Nanobody replacements at the interface with a Sel1 repeat family protein

Target, a Sel1 repeat family protein: MKNCQQIIQLAKQGDAQSQYELGLMYELGAGVDKDLSQAFEWYQKSAQQEQAKAQYNLGIFFALGKGTKKDIIKSKQWIRRANENGYSGASIF

Starting nanobody, numbered sequentially along the chain: QLQLVESGGGLVQAGGSMRLSCAASRNIGDLIVGWHRQAPGKQRELVAKILGDLTNYADSVKGRFTISRDNTKNTVYLQMNSLKVEDTAVYYCAAQDPTTKENYWGQGTQVTVSS

Co-folded model of the target and the binder:
């Protein structure tokens, strides 16, 4: 794991990669207490900046209702955008 | 440490139907779960997947196969209708944690479609 304080500072400054990493930290409880609502918020900020992995994870969160209300339409839209940006998620799916 | 066990395979006449089951050793509600198949001499291919209520199918099975789940039984199903000889394959249940990317595979069940 990278320096958690450095990731937090860069994410707050708008760095899309760091916003994705902060989303992961909150989803997994790594370096911060697990918080799916915070994970959703940081993935959303990152996804809006076209970070493909965050777009995929945001799509998963909408599909499952993790940190947000379940929304199949938004899930499909974000997963498609992740694919268009070169990230398909799992190699076996 | 997730175990997946397929059942329901066997011999079926073309045009017939069959349902495969995949029993999981624990809750799979947050996982991507699905079915792959491998025909003799061919590469393993994705058949269908389900994540929550989101489903996707290979073009070759759309309209004929349906994936579903029963969360109370930790089980995923593949209903296969209008079976063709070309559907003959070993069918594998698979799962992935979409966060950690860990993959889990079952042992496979043979489906043979005779004309």
């Amino acid at each position: 794991m990278k320096n958690c304080q450095q990731i937090i500072q860069l994410a707050k400054q708008g760095d899309a990669q760091s916003q994705y990493e902060l989303g992961l930290m909150y989803e997994l409880g790594a370096g911060v207490d697990k918080d799916l609502s915070q994970a959703f918020e940081w993935y959303q900020k990152s996804a809006q900046q076209e970070q493909a992995k965050a777009q995929y994870n945001l799509g998963i969160f909408f599909a499952l209702g993790k940190g947000t209300k379940k929304d199949i339409i938004k899930s499909k839209q974000w997963i498609r955008r992740a694919n268009e940006n070169g990230y398909s998620g799992a190699s076996i799916f | 440490q997730l175990q997946l066990v397929e059942s329901g395979g066997g011999l079926v006449q073309a045009g017939g139907s069959m349902r495969l089951s995949c029993a999981a050793s624990r809750n799979i509600g947050d996982l991507i779960v699905g079915w792959h198949r491998q025909a003799p001499g061919k590469q393993r291919e994705l058949v269908a997947k389900i994540l929550g209520d989101l489903t996707n199918y290979a073009d070759s099975v759309k309209g004929r196969f349906t994936i579903s789940r029963d969360n109370t039984k930790n089980t995923v199903y593949l209903q296969m209708n209008s079976l063709k000889v070309e559907d003959t394959a070993v069918y594998y249940c698979a799962a992935q944690d979409p966060t950690t990317k860990e993959n889990y595979w079952g042992q496979g069940t043979q489906v043979t479609v005779s004309s």

All structures and binding effects described here are computed, not measured.

1. With p.Asp30Glu + p.Asp53Arg, predicted binding weakens relative to the starting design, which remains the template, meaning the best design so far. In the binder's CDR1, Glu30 rests against target Leu64 as aspartate does. In CDR2, Asp53 forms a salt bridge with target Lys70 and contacts Ile72, whereas arginine only grazes Ile72. Reversing the charge beside a lysine is the likelier cause, although neither replacement is tested alone.

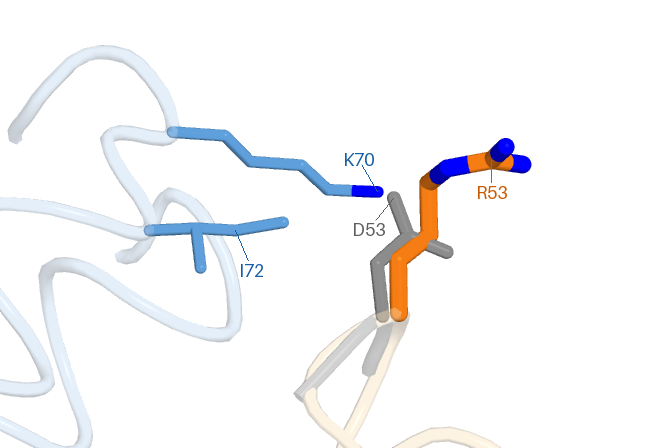
Binder p.Asp53Arg, with the old side chain in gray, the new one in orange, and target Lys70 and Ile72 in blue. The close-ups each come from a single predicted structure, whose polar contacts are dashed; the discussion ignores those that don't recur across predictions.

2. The pair p.Gln96Ile + p.Asn103Phe within the binder's CDR3 is predicted to disfavor binding. Gln96 lies against target Ala90 and Phe93, and Asn103 against target Ile92, but neither new side chain keeps a lasting contact. Binder His36 and Lys49 also lose their hydrogen bonds to the target backbone. Hydrophobic side chains do not automatically suit a hydrophobic loop.

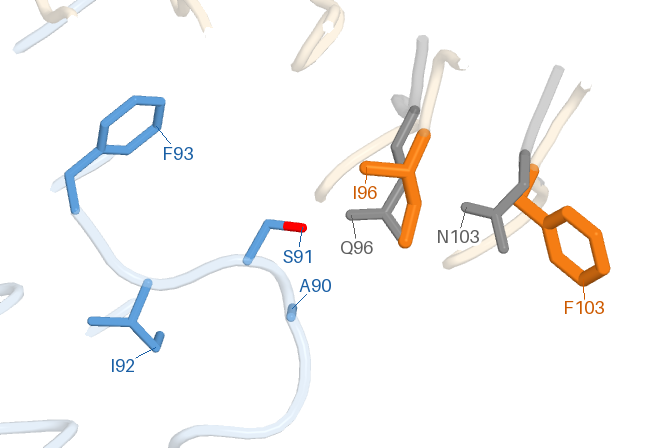
Binder p.Gln96Ile + p.Asn103Phe with target Ala90, Ser91, Ile92 and Phe93.

3. Comparing p.Ile32Tyr with the template, the predicted advantage goes to the template. Ile32 in CDR1 touches target Phe93, and tyrosine keeps that contact while also reaching target Ile60. The contacts do not explain the decline, though the larger ring may fit awkwardly.

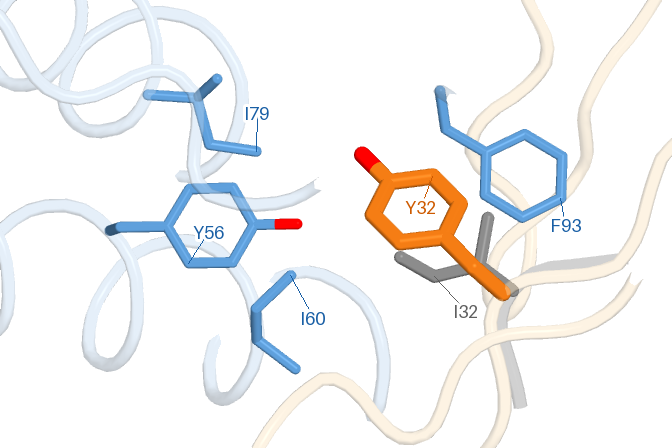
Binder p.Ile32Tyr with target Tyr56, Ile60, Ile79 and Phe93.

4. In simulations of the complex, the p.Thr55Ile variant is predicted to bind about as favorably as the template. Neither side chain at this CDR2 position engages the target consistently, which probably accounts for the indifference. Neighboring binder Leu54 gains contact with target Ala63, but the replacement is not kept.

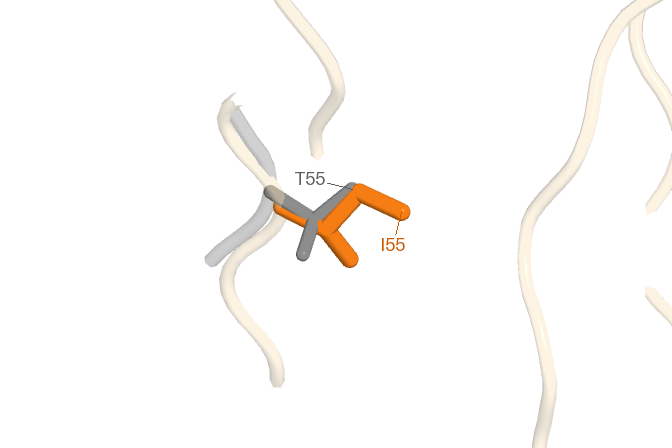
Binder p.Thr55Ile, with no target residue near enough to be drawn.

5. With p.Leu54Tyr + p.Pro98Leu, predicted binding weakens sharply. In the template, Leu54 of CDR2 leans on target Lys76 and Pro98 of CDR3 on target Ile60, both helix residues. The variant cannot be placed reliably on the target, so its contacts are unknown. Added bulk at either position could be responsible.

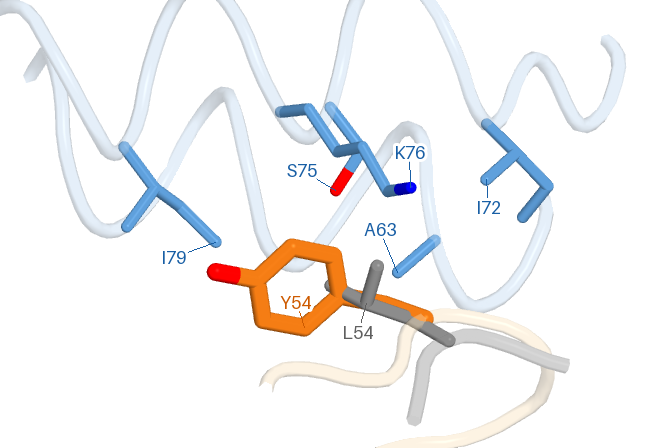
Binder p.Leu54Tyr with target Ala63, Ile72, Lys76 and Ile79.

6. The replacement p.Pro98Phe within CDR3 disfavors binding in the model. Phenylalanine retains proline's contact with target Ile60 and extends to Asn57 and Phe61, yet touching more surface does not help. Proline's compactness, or its restraint of the loop backbone, may matter more.

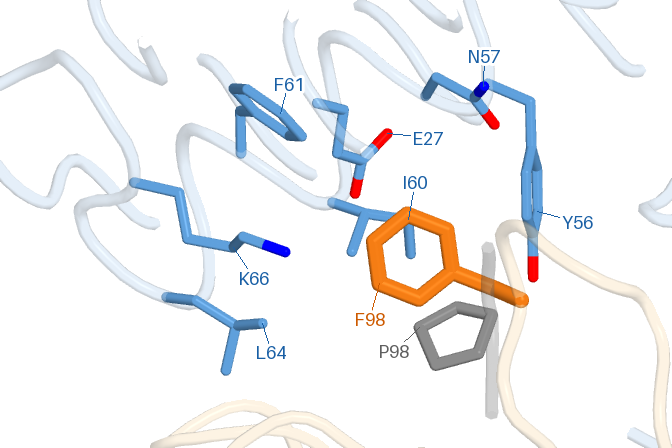
Binder p.Pro98Phe with target residues including Asn57, Ile60 and Phe61.

7. Between p.Ala94Val and the template, computed binding favors the template. Ala94 in CDR3 only brushes target Ile92 and Phe93. Valine presses against both, but binder His36 loses its packing with Phe93, suggesting that the branched side chain crowds an existing arrangement.

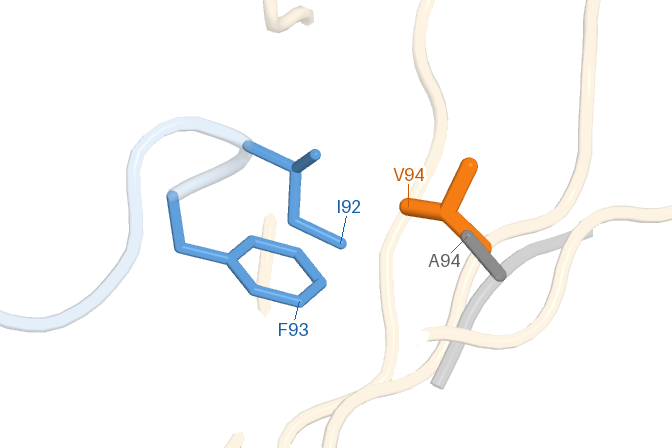
Binder p.Ala94Val with target Ile92 and Phe93.

8. From simulations, the p.Lys49Leu + p.Pro98Thr variant is expected to bind about as well as the template, which is retained. Lys49 in CDR2 contacts target Phe93 and hydrogen-bonds to its backbone; leucine cannot make that bond and lies against target Ile92 instead. Thr98 preserves the contact with target Ile60. Binder His36 lets go of target Ile92, while binder Gln96 and Lys101 gain hydrogen bonds to target Tyr56 and Asn57, respectively. Gains and losses plausibly cancel.

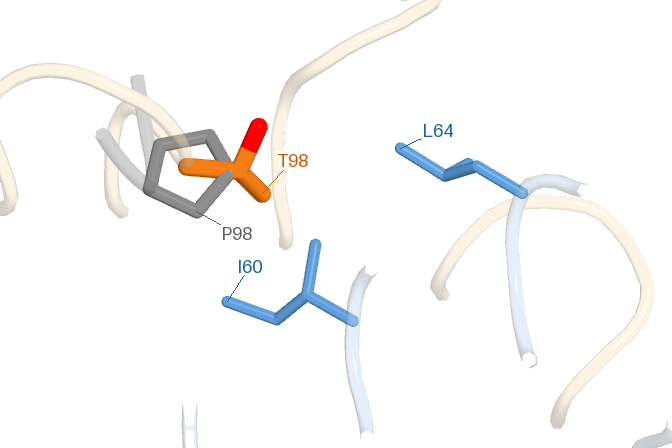
Binder p.Pro98Thr with target Ile60 and Leu64.

9. With p.Ile32Leu + p.Lys101Tyr, modelled binding weakens. The template sets Ile32 against target Phe93, and its CDR3 Lys101 hydrogen-bonds to target Tyr87. The variant yields no dependable arrangement of the complex, so the altered branching at position 32 and the lost amino group at 101 both remain possible causes.

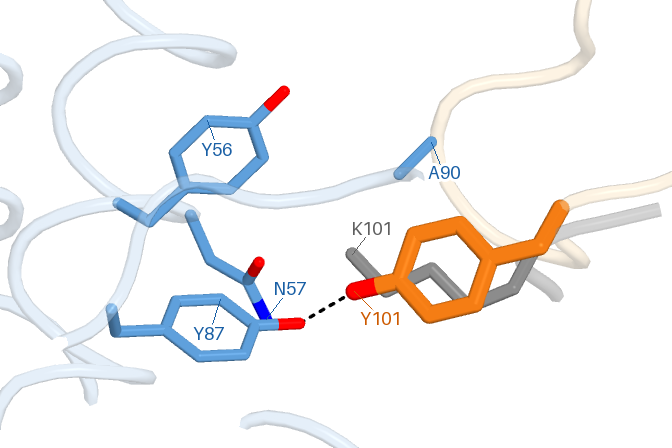
Binder p.Lys101Tyr with target Tyr56, Asn57, Tyr87 and Ala90.

10. The replacement p.Gly52Ala within CDR2 is predicted to favor binding, and this variant becomes the template. Like glycine, alanine only skims target Ala63 and Leu64, so the changes lie elsewhere. Binder Leu51 and Leu54 now meet target Phe93, and binder Asn56 hydrogen-bonds to the backbone of target Ile92, while framework His36 releases both target residues. Alanine restricts backbone motion and may settle CDR2 into a shape that receives the target's terminal loop.

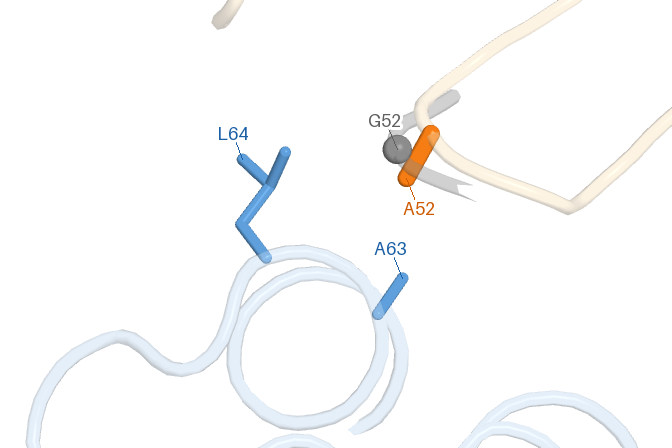
Binder p.Gly52Ala with target Ala63 and Leu64.

11. Comparing p.Leu54Tyr with the template, a large predicted advantage goes to the template. Leu54 nestles among target Ala63, Ile72, Lys76 and Phe93, whereas tyrosine keeps only Lys76. Target Ile92 and Phe93 return to binder His36, and binder Lys101 loses its bond to target Tyr87. A long, flat ring with a polar tip apparently fits this largely nonpolar patch poorly.

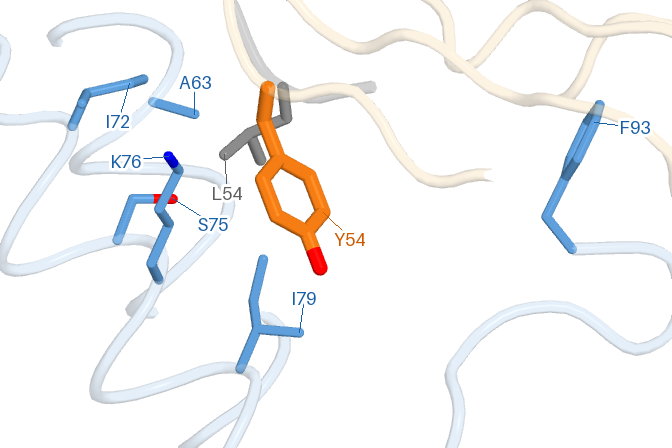
Binder p.Leu54Tyr with target Ala63, Ile72, Lys76 and Phe93.

12. In simulations, the p.Pro98Trp variant is predicted to bind far less favorably than the template. Proline sits on target Ile60, but with tryptophan the binder's placement becomes uncertain. Since phenylalanine also fares poorly and threonine is tolerated in a pair, room at this position is probably limited.

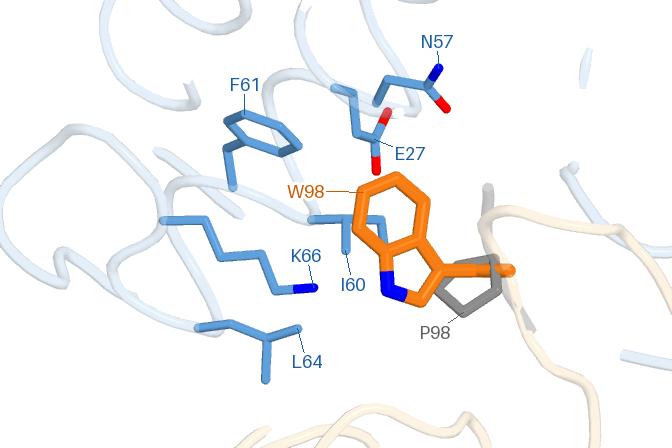
Binder p.Pro98Trp with target Asn57, Ile60, Phe61 and Leu64.

13. With p.Ile32Tyr, now on the Ala52 template, predicted binding weakens greatly. Tyrosine keeps the contact with target Phe93, adds Ile60 and hydrogen-bonds to target Tyr56. However, the CDR2 contacts that arrive with Ala52 disappear, and binder His36 takes back target Ile92 and Phe93. The ring may disturb the surrounding fit by more than its new bond repays.

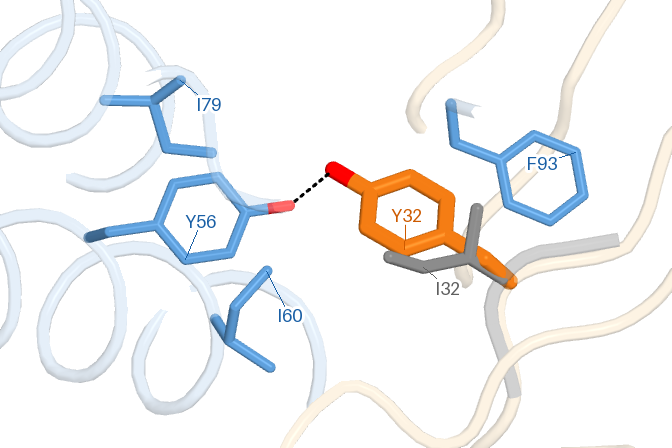
Binder p.Ile32Tyr with target Tyr56, Ile60, Ile79 and Phe93.

14. The pair p.Leu51Thr + p.Thr55Met within CDR2 strongly disfavors binding in the model. Leu51 spans target Ile60, Leu64 and Phe93, while Thr55 hardly reaches Phe93. No trustworthy complex emerges for the variant. Because position 55 tolerates isoleucine in variant 4, suspicion falls mainly on shortening Leu51 and making it polar, though this is not isolated.

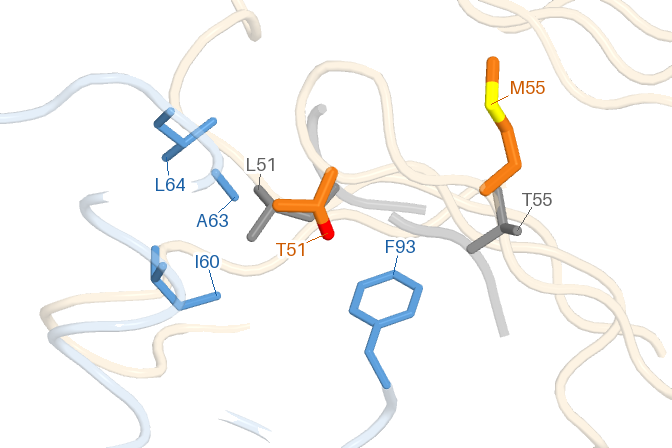
Binder p.Leu51Thr + p.Thr55Met with target Ile60, Ala63, Leu64 and Phe93.

15. Between p.Asp53Ala + p.Thr100Tyr and the template, computed binding favors the template by a wide margin. Ala53 keeps aspartate's contact with target Ile72, and this template has no salt bridge there to lose. In CDR3, Tyr100 turns a glancing touch on target Leu28 into firm contact. These local changes do not explain the decline, but the CDR2 contacts gained with Ala52 again give way to those of binder His36.

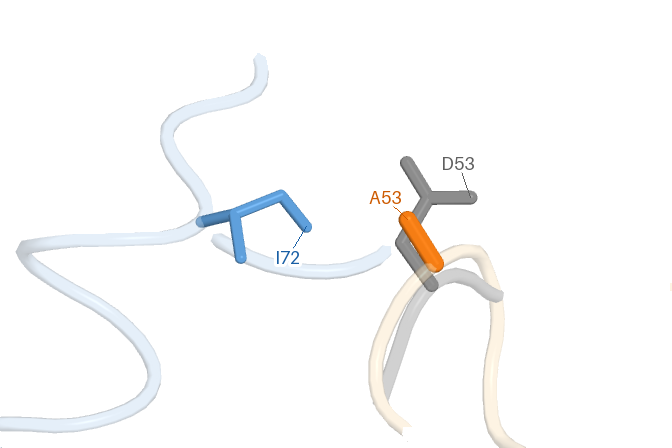
Binder p.Asp53Ala with target Ile72.

16. In simulations, the p.Asn103Ala variant is predicted to bind more favorably than the template and takes its place. Asn103 has no persistent target contact in the Ala52 design, whereas alanine packs against target Ile92. Binder His36 regains its bond to the Ile92 backbone and, with framework Leu46, contacts target Phe93, replacing the CDR2 contacts gained with Ala52. A small nonpolar side chain may let the target loop settle against the framework. Poorer variants also restore His36, so that shift alone is no explanation.

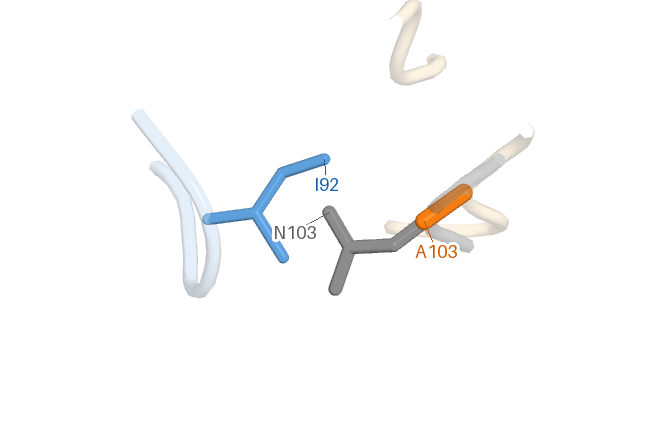
Binder p.Asn103Ala with target Ile92.

17. With p.Gly29Ser + p.Gln96Glu, predicted binding improves, and both replacements join the template. Position 29 in CDR1 scarcely touches target Leu64 before or after. Gln96 already contacts target Ile92 and Phe93 and hydrogen-bonds to Ser91 and the Ile92 backbone. Glutamate keeps all this, adds packing with target Ala90 and Ser91, and bonds to the Ser91 backbone. A carboxylate readily accepts hydrogen bonds from backbone amides, which could explain the gain, but a contribution from Ser29 cannot be excluded.

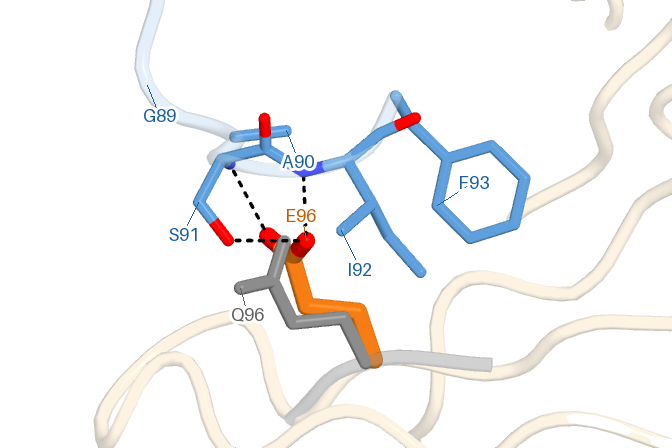
Binder p.Gln96Glu with the target segment from Gly89 to Phe93.

18. The replacement p.Ala95Ser within CDR3 has a roughly neutral predicted influence on binding and is not carried forward. Both side chains stay at the fringe of target Ile92 and Phe93, so the added hydroxyl seems to have little to do. Binder Leu54 gains contact with target Ala63 without evident benefit.

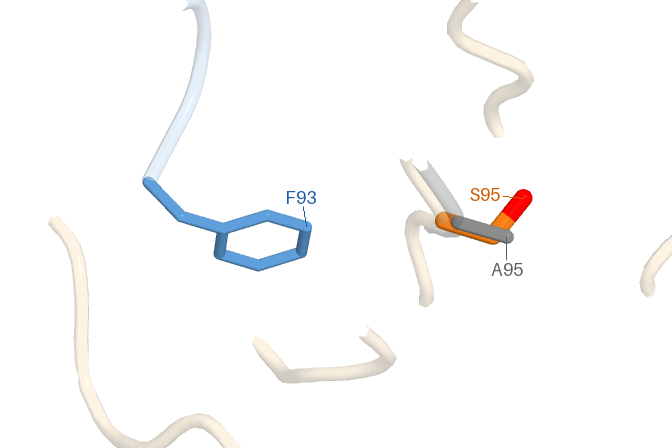
Binder p.Ala95Ser with target Phe93.

19. Comparing p.Ala94Leu + p.Lys101Val with the template, the predicted advantage goes to the template. Ala94 now touches target Phe93, a contact that leucine fails to hold. Lys101 hydrogen-bonds to target Tyr87 and the Gly89 backbone, whereas valine merely grazes Tyr87. Target Phe93 also shifts from binder His36 and Leu46 to Leu51 and Leu54. Crowding at position 94 and the lost polar bonds may both contribute.

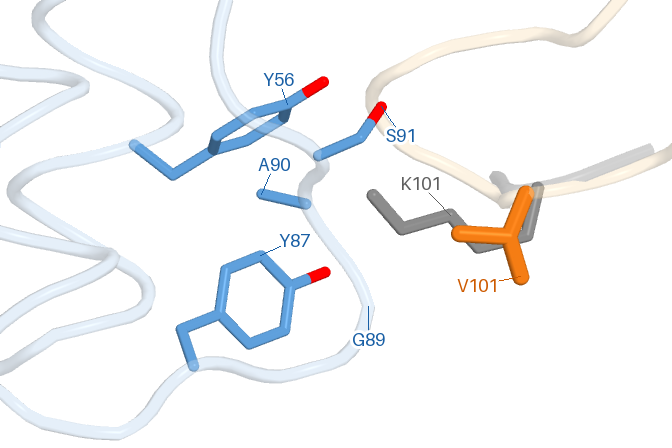
Binder p.Lys101Val with target residues including Tyr87, Gly89 and Ala90.

The best design overall carries p.Gly29Ser + p.Gly52Ala + p.Gln96Glu + p.Asn103Ala. It is predicted to bind far better than the starting nanobody, and its interface is modelled with confidence.

Final sequence: QLQLVESGGGLVQAGGSMRLSCAASRNISDLIVGWHRQAPGKQRELVAKILADLTNYADSVKGRFTISRDNTKNTVYLQMNSLKVEDTAVYYCAAEDPTTKEAYWGQGTQVTVSS

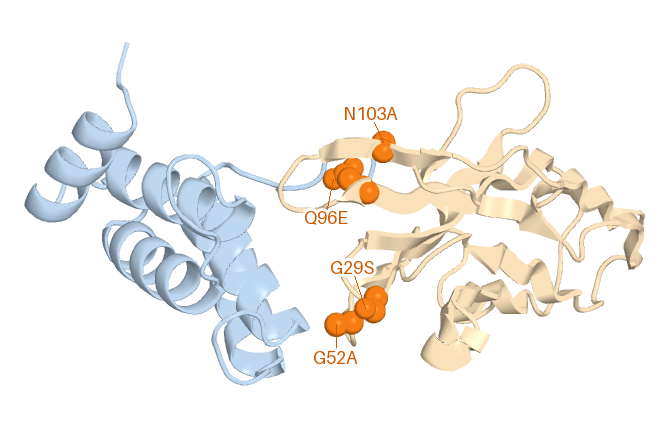
The whole final complex, with the target in pale blue, the binder in pale orange and the side chains that differ from the start as orange spheres.

The predictions favor a binder that holds the target's terminal loop through both its side chains and its backbone. Binder Ile32, His36, Leu46, Lys49 and Ala94 surround target Phe93, while binder Ala103 and Trp105 meet target Ile92. Polar side chains at binder His36, Lys49, Glu96 and Lys101 hydrogen-bond to the loop's backbone.

On the target helices, the predictions favor nonpolar side chains of modest size: binder Leu51 against target Ile60 and Leu64, Ala52 against target Ala63, Leu54 against target Ile72 and Lys76, and Pro98 against target Ile60. Alongside these, acidic binder Asp53 pairs with target Lys70, and binder Thr99 hydrogen-bonds to target Glu27.

The clearest predicted gains come from alanine at binder positions 52 and 103. The models disfavor aromatic rings at 32, 54 and 98, and enlargement of Ala94. With less certainty, because the evidence comes from paired replacements, they also disfavor a short polar residue at 51, loss of the acid at 53, and hydrophobic side chains at 96 or 101.